# Mutations in a nanobody directed at a plasmid stabilization protein

The nanobody covers a surface of the Verrucomicrobiota plasmid stabilization protein where the N-terminal strand runs beside helices. Hydrophobic and aromatic side chains lie there among charged ones. All structures are computed, and the effect of each mutation is inferred from a prediction of the interface rather than measured.

Target sequence: MKLVFQREALEEYRDAAAHIAESSAQNSQLFIQRVEAAIAYVLQHPDSNIRGRHGTLRRKVHRQSHWLVYRRLPSDPETIEIIAIAHERRGEEYWEARFRPMEPPATPLK

Starting nanobody: QVQLQESGGGLVQAGGSLRLSCAASGGGYVNLVMGWFRQAPGKEREFVAASLLIPPSTYYADSVRGRFTISRDNAKNTVYLEMNSLKPEDTAVYYCAATPVLTRRVRLESAYDFWGQGTQVTVSS

A model of the two together, with the target as the first chain:
Amino acid sequence: MKLVFQREALEEYRDAAAHIAESSAQNSQLFIQRVEAAIAYVLQHPDSNIRGRHGTLRRKVHRQSHWLVYRRLPSDPETIEIIAIAHERRGEEYWEARFRPMEPPATPLK
Amino acid sequence: QVQLQESGGGLVQAGGSLRLSCAASGGGYVNLVMGWFRQAPGKEREFVAASLLIPPSTYYADSVRGRFTISRDNAKNTVYLEMNSLKPEDTAVYYCAATPVLTRRVRLESAYDFWGQGTQVTVSS
Repeated sequence: MKLVFQREALEEYRDAAAHIAESSAQNSQLFIQRVEAAIAYVLQHPDSNIRGRHGTLRRKVHRQSHWLVYRRLPSDPETIEIIAIAHERRGEEYWEARFRPMEPPATPLK
Repeated sequence: QVQLQESGGGLVQAGGSLRLSCAASGGGYVNLVMGWFRQAPGKEREFVAASLLIPPSTYYADSVRGRFTISRDNAKNTVYLEMNSLKPEDTAVYYCAATPVLTRRVRLESAYDFWGQGTQVTVSS
């Protein structure tokens, strides 16, 4: 199973780590480690997480206020694309714009 | 497709320093790993250093540890190799390599999807 990042997701992750580091370098390191753990879990159990819109799934980053939002690429299901490392207060709408430019053929919402 | 362009090679005396640069362009995803390999005449290409963005990490071959430093400018999609205390045995063609795929196997050539054309580094005694 391969994993790639959208640019905005990587920027979001780095910005979150940097913001936490402004008040605690230790908490920033914990955030990084917990995101790594969420990624490792997704790679091992790609279909076991909470389903969302547009064929996405999400996993809560343990003891953090963030969700790891991802999908299996329609063109290559052995590759996971990280779409967002979303703070829980932001809602889902902001990363849906990231998905829409890369949207596969339309599928009715359920 | 990602294209990699190395620069900064040349001739330097033993004990000297060089800074290599590798600029990445193209591609749809972030190159999570960028690194350097080298090939001396008559030898197999060998790992030198790599920069991994997630987690933020650097890796070095034992032969260059403490003398070479890899760094990265993400805004420019560029990786650097600062080479200090150069020795004649560092003489080689240096290749930049990159992959968008998350991996810990950064020392393996097979982990990298994209390669530069190489830049010659020659260290005279």

Numbering is sequential along each chain and follows no antibody scheme. Target residues are labelled as such, and all others belong to the nanobody. Each variant is made from, and compared with, the best design so far, called the incumbent.

## 1. V101->T

V101, in CDR3, rests against target K2. With threonine in its place, predicted affinity increases, and the variant becomes the incumbent.

T101 keeps the lysine contact. Elsewhere, P56 settles against target Y13 and I32, while N77 loses its hydrogen bond to target R7. Threonine retains valine's branched shape but carries a hydroxyl, which may suit a charged neighbour better.

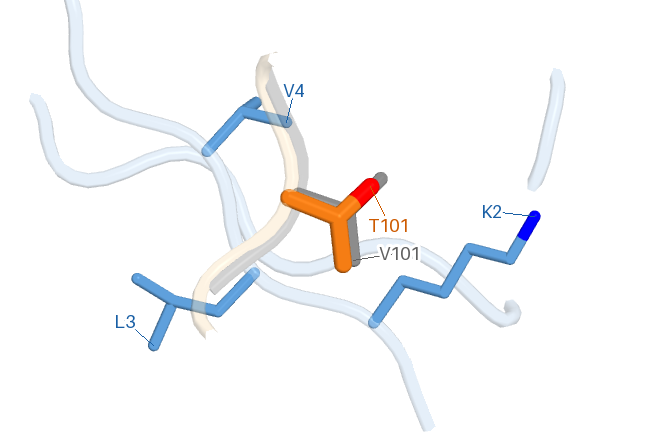
V101->T beside target K2, L3 and V4, with the old side chain gray, the new one orange and target residues blue. Here and below, any dashes link polar atoms that lie close in one sampled model; the text goes by what most predictions agree on, which may be fewer bonds.

## 2. V30->A, P55->A

V30 in CDR1 touches target R7 and L10, and P55 in CDR2 touches target E36. The double alanine variant is predicted to bind worse and is set aside.

A30 still reaches target L10 and forms a backbone hydrogen bond with target F5. G27 and G28 gain hydrogen bonds to target R7, as does N74 to target R14. However, A55 only grazes target E36, and P56 leaves target Y13 and I32. The lost packing may outweigh the new bonds.

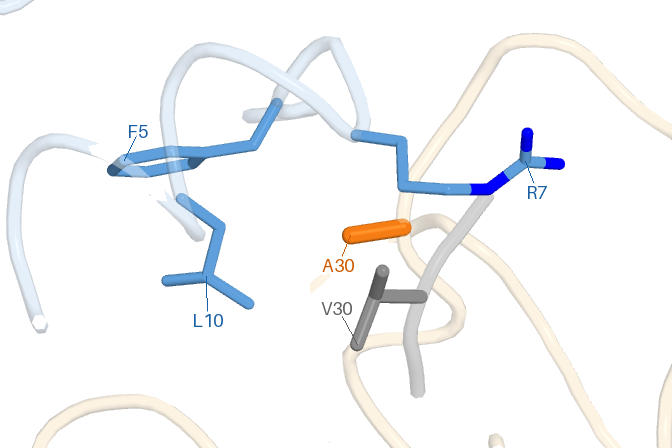
V30->A with target F5, R7 and L10.

## 3. V30->T

This mutation places a hydroxyl where V30 meets target R7 and L10. Predicted affinity decreases sharply, and the incumbent stands.

The variant has no reliable binding pose, so its contacts cannot explain the loss. A polar group beside leucine may be costly, at least with the rest of the loop as it is here.

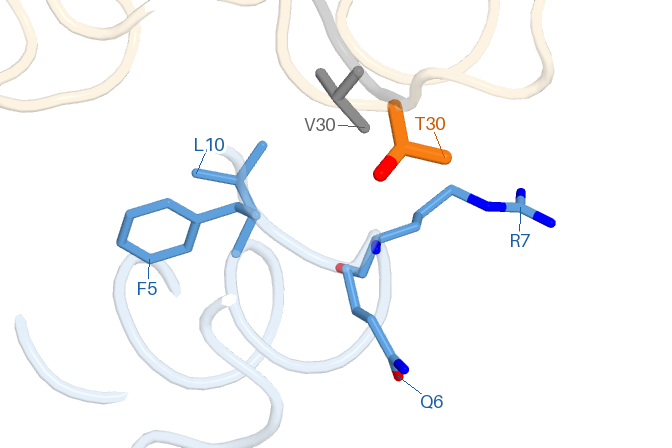
V30->T laid onto the incumbent's pose, with target F5, Q6, R7 and L10.

## 4. L102->I

L102 in CDR3 lies against target L3, and their backbones share a hydrogen bond. Isoleucine leaves predicted affinity essentially unchanged, so leucine stays.

I102 preserves both interactions and also reaches target I39. L32 gains contact with target L10, while P56 loses target Y13. The backbone pairing appears to tolerate either hydrophobic isomer.

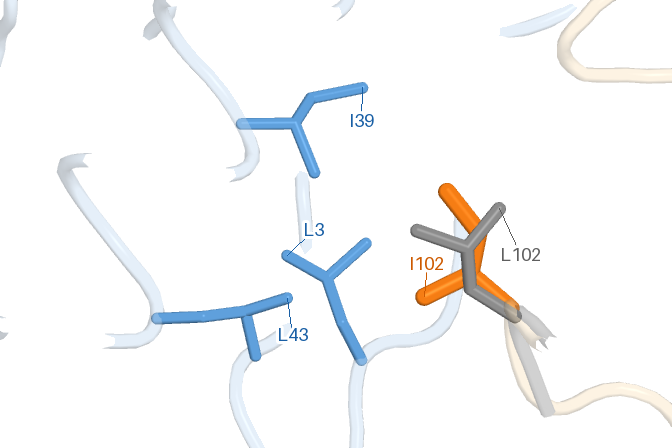
L102->I with target L3, I39 and L43.

## 5. P100->H

P100 in CDR3 only brushes target L3 and V4. The histidine variant comes out far behind in the prediction and is dropped.

H100 sits against target V4, and V30 gains packing and a backbone hydrogen bond with target F5. In CDR2, however, L53 loses target L10, and P56 loses target Y13 and I32. Replacing the rigid proline may shift how the loops sit together on the target.

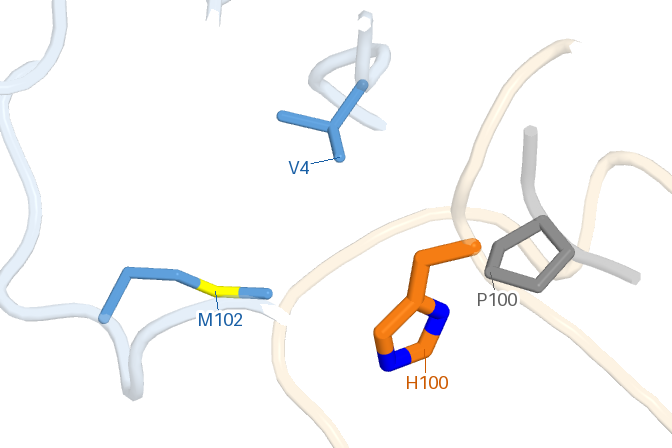
P100->H with target V4 and M102.

## 6. Y29->S, I54->V, T101->Q

Y29 in CDR1 contacts target V4 and E81 and hydrogen-bonds to the latter. I54 in CDR2 lies on target F5, L10 and Y13, and T101 touches target K2. The variant is predicted to bind much worse and is not kept.

No dependable pose emerges. Removing the tyrosine ring and shortening I54 plausibly weakens the packing, although the mutations cannot be judged separately.

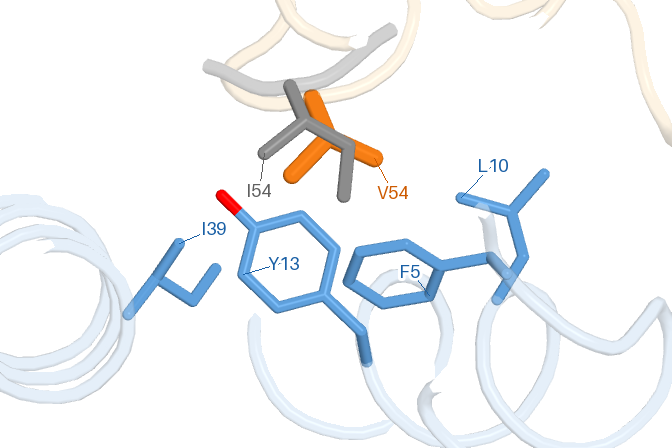
I54->V laid onto the incumbent's pose, with target F5, L10, Y13 and I39.

## 7. L53->I, I54->V, L102->I

L53 touches target L10, I54 covers target F5, L10 and Y13, and L102 pairs with target L3. Predicted affinity decreases greatly, leaving the incumbent in place.

The nanobody cannot be placed with confidence, even though every mutation is conservative. Because L102->I is neutral alone, suspicion falls on the CDR2 pair, where side-chain shape may matter as much as hydrophobicity.

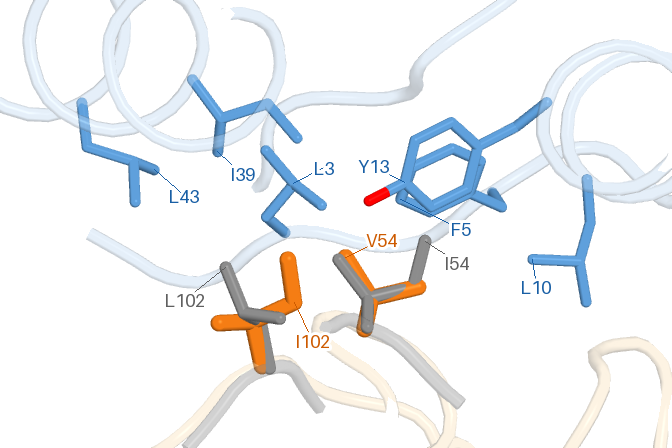
I54->V and L102->I with target L3, F5, L10, Y13, I39 and L43.

## 8. Y29->V, V30->Y, P56->F

Y29 meets target V4 and E81, V30 meets target R7 and L10, and P56 meets target Y13 and I32. In the prediction this combination falls far behind, and it is discarded.

Its pose is uncertain. Valine cannot supply the side-chain hydrogen bond to target E81, and the new aromatic rings may crowd sites that held small residues.

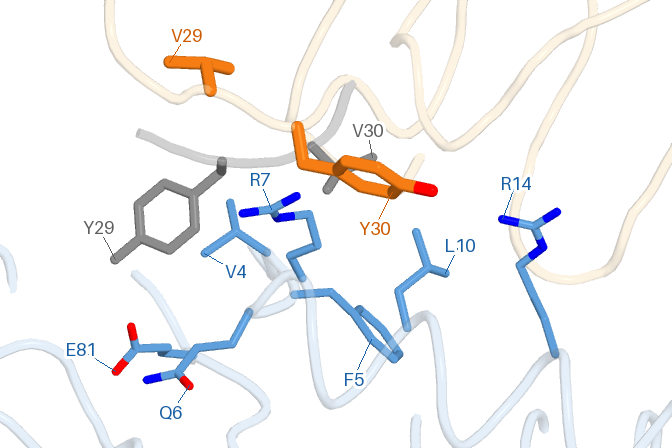
V30->Y and Y29->V laid onto the incumbent's pose, with target V4, F5, R7, L10 and E81.

## 9. G28->R, V30->T, D113->S

G28 in CDR1 and D113 in CDR3 have no persistent target contact, while V30 touches target R7 and L10. The variant is predicted to bind better and becomes the incumbent.

R28 and T30 form backbone-to-backbone hydrogen bonds with target R7 and F5, respectively. Y29 adds packing against target F5, as does P100 against target V4, while S113 stays off the interface. In exchange, L53 loses target L10, I54 and P56 lose target Y13, and R28 approaches the like charge of target R71.

Closer backbone pairing by CDR1 probably outweighs these costs. V30->T is strongly unfavourable alone in variant 3, so its effect seems to depend on the accompanying mutations.

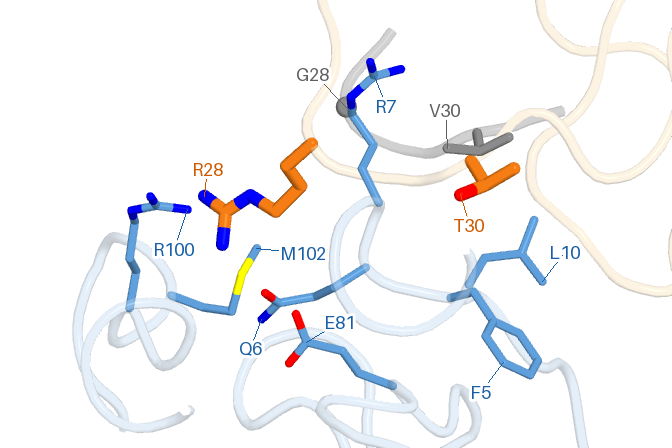
V30->T and G28->R with target F5, Q6, R7, L10, E81 and R100.

## 10. L52->Q, P100->T, T101->I

L52 in CDR2 makes no lasting contact with the target, whereas P100 touches target V4 and T101 touches target K2. Predicted affinity decreases, and the mutations are not retained.

Q52 remains off the interface, I101 keeps target K2, and T100 only skims target L3 and V4. The backbones of G26 and G27 gain hydrogen bonds to target R7. Looser packing at position 100 may contribute to the loss, but its share is not isolated.

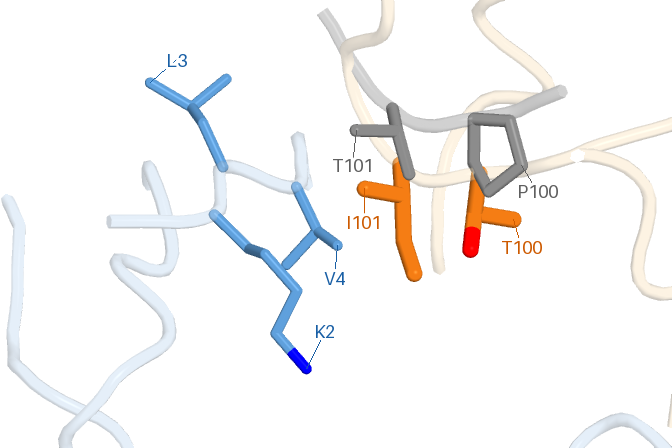
T101->I and P100->T with target K2, L3 and V4.

## 11. L32->G, I54->V

L32 in CDR1 and I54 in CDR2 both press against target F5 and L10. The variant is predicted to bind far worse, so both residues stay.

No convincing pose is found. Both mutations remove carbon from the same hydrophobic patch, probably leaving it poorly covered, and glycine may also loosen CDR1.

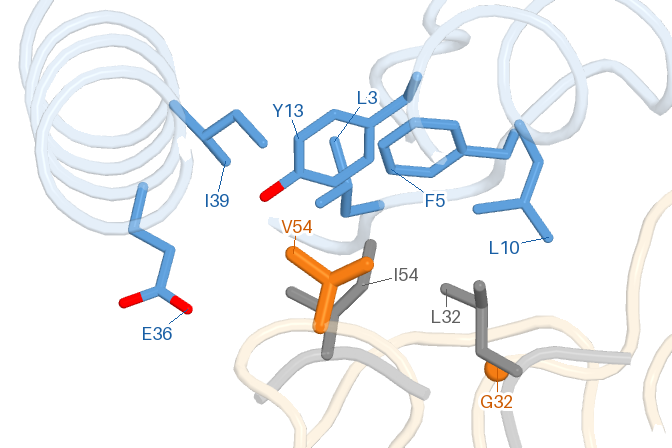
I54->V and L32->G with target L3, F5, L10, Y13, E36 and I39.

## 12. L52->Q

Here the only mutation is at L52, which has no stable contact with the target. The variant comes out far behind in the prediction and is rejected.

Q52 makes no stable contact either, so the contacts do not explain the result. Leucine may support the loops from within the nanobody. The loss is larger than in variant 10, which contains the same mutation, again suggesting that effects do not simply add.

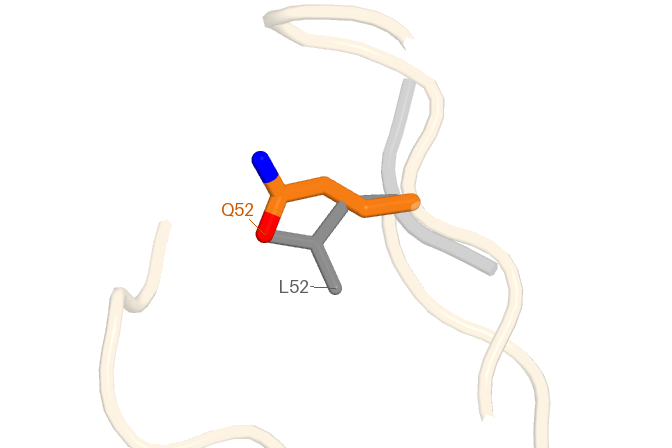
L52->Q, with no target residue close enough to be drawn.

## 13. P56->A, A111->V

P56 now only grazes target E36, and A111 in CDR3 has no regular partner on the target. Predicted affinity increases, and this variant takes over as the incumbent.

Neither new residue holds a target contact, but I54 regains target Y13. Removing the proline may let CDR2 seat I54 more fully, although an indirect contribution from V111 is also possible.

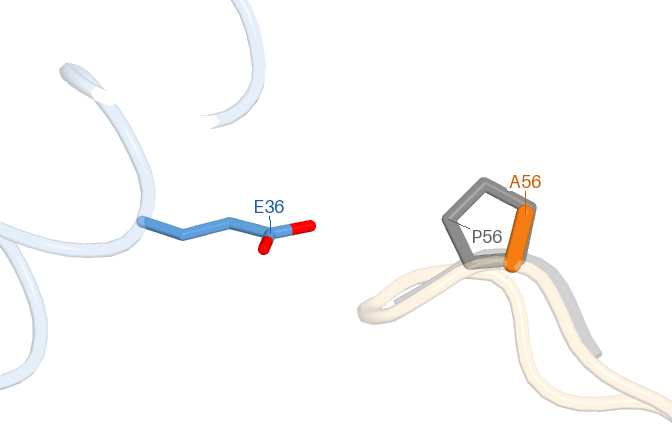
P56->A with target E36.

## 14. Y29->F, T30->L, I54->A

Y29 lies across target V4, F5, Q6 and E81 and hydrogen-bonds to that glutamate. T30 pairs with the backbone of target F5 and touches target L10, while I54 covers target F5, L10 and Y13. Predicted affinity decreases steeply, and the incumbent remains.

The prediction yields no trustworthy pose. Loss of the tyrosine hydroxyl, extra bulk at position 30 and a gap at position 54 could each contribute.

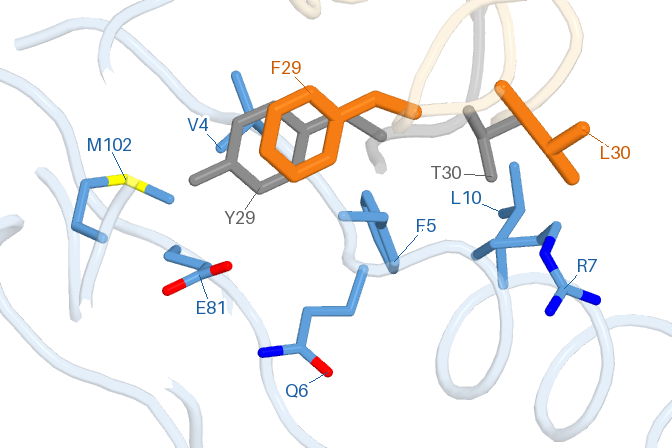
Y29->F and T30->L with target V4, F5, Q6, R7, L10 and E81.

## 15. G27->Y, Y29->F, I54->L

G27 in CDR1 lightly touches target R7. Y29 spans target V4, F5 and Q6 and bonds to target E81, and I54 sits on target F5, L10 and Y13. The variant is predicted to bind much worse and is not carried forward.

Y27 still makes only glancing contact. F29 keeps the ring's packing but lacks the hydrogen bond, and L54 trades target L10 for target E36. The missing bond and the shift toward a charged neighbour are both plausible causes.

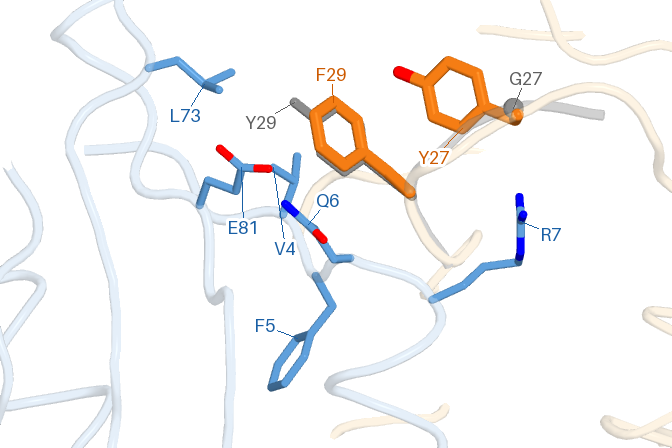
Y29->F and G27->Y with target V4, F5, Q6, R7, L73 and E81.

## 16. N31->P, P100->T

N31 in CDR1 has no consistent target contact, and P100 rests on target V4. The prediction puts this variant far behind the incumbent, which is retained.

P31 does not engage the target, and T100 scarcely reaches target L3 and V4. L32 and I54 both lose target L10, and I54 also loses target Y13. Adding a proline to one loop and removing one from another may distort the hydrophobic binding face.

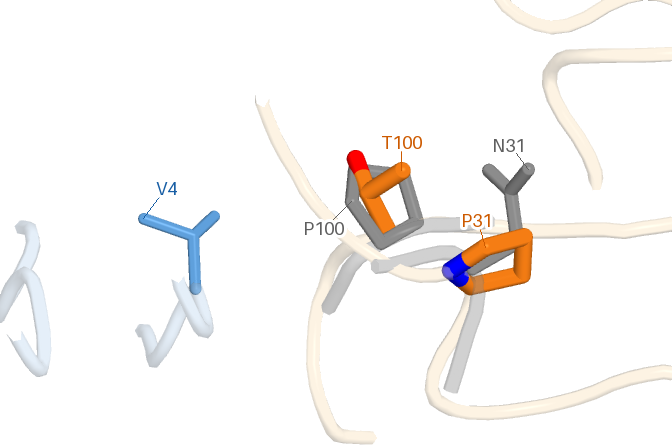
P100->T and N31->P with target V4.

## 17. R28->T, T30->V, P100->T

R28 pairs with the backbone of target R7 and lies against the similarly charged target R100. T30 engages target F5 and L10, and the nanobody's P100 touches target V4. Predicted affinity decreases by a wide margin, and the variant is dropped.

T28 still touches target R100 and removes the charge repulsion, but the backbone bond to target R7 is gone. V30 keeps its backbone bond and contacts target F5, R7 and L10. T100 makes only marginal contact, and L32 loses target L10. Weaker pairing and looser packing at these sites may outweigh the electrostatic relief.

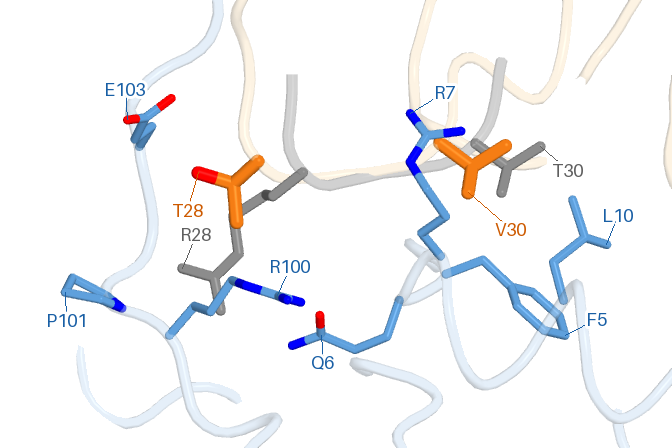
R28->T and T30->V with target F5, Q6, R7, L10 and R100.

## The resulting design

Variant 13 is the best design overall and is predicted to bind far better than the starting nanobody. It carries G28->R, V30->T, P56->A, V101->T, A111->V and D113->S, and its interface is modelled with confidence.

Final sequence: QVQLQESGGGLVQAGGSLRLSCAASGGRYTNLVMGWFRQAPGKEREFVAASLLIPASTYYADSVRGRFTISRDNAKNTVYLEMNSLKPEDTAVYYCAATPTLTRRVRLESVYSFWGQGTQVTVSS

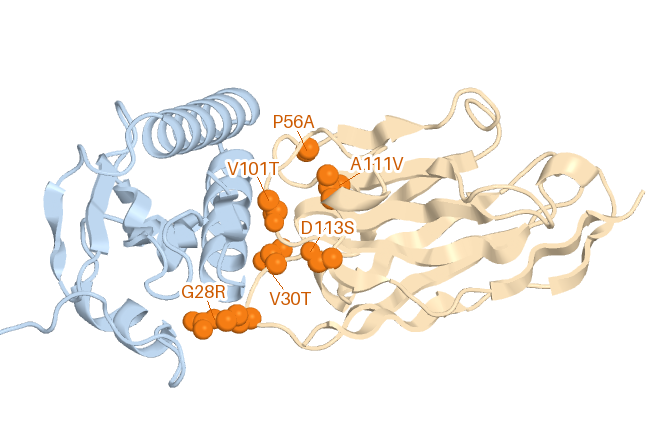
The whole final complex, with the target pale blue, the nanobody pale orange and side chains that differ from the start as orange spheres.

## What this target wants from a binder

The predictions favour backbone pairing along the target's N-terminal strand and just beyond it: L102 with target L3, T30 with target F5, and R28 with target R7. Position 102 accepts leucine or isoleucine. Threonine at position 30 is favoured in the company of R28 and S113, but not when introduced alone.

They also favour hydrophobic cover of target F5, L10 and Y13, supplied by L32 and I54. Tyrosine suits position 29, offering a ring for the strand and a hydroxyl for target E81. Proline is preferred at position 100 beside target V4, and the small, polar threonine at position 101 beside target K2.

The predictions argue against shrinking L32, making L52 polar, or replacing Y29, I54 or P100. Every variant that does so comes out behind, although only L52->Q and P100->H are tested alone. New hydrogen bonds do not by themselves ensure higher predicted affinity, and residues that make no contact with the target can still matter.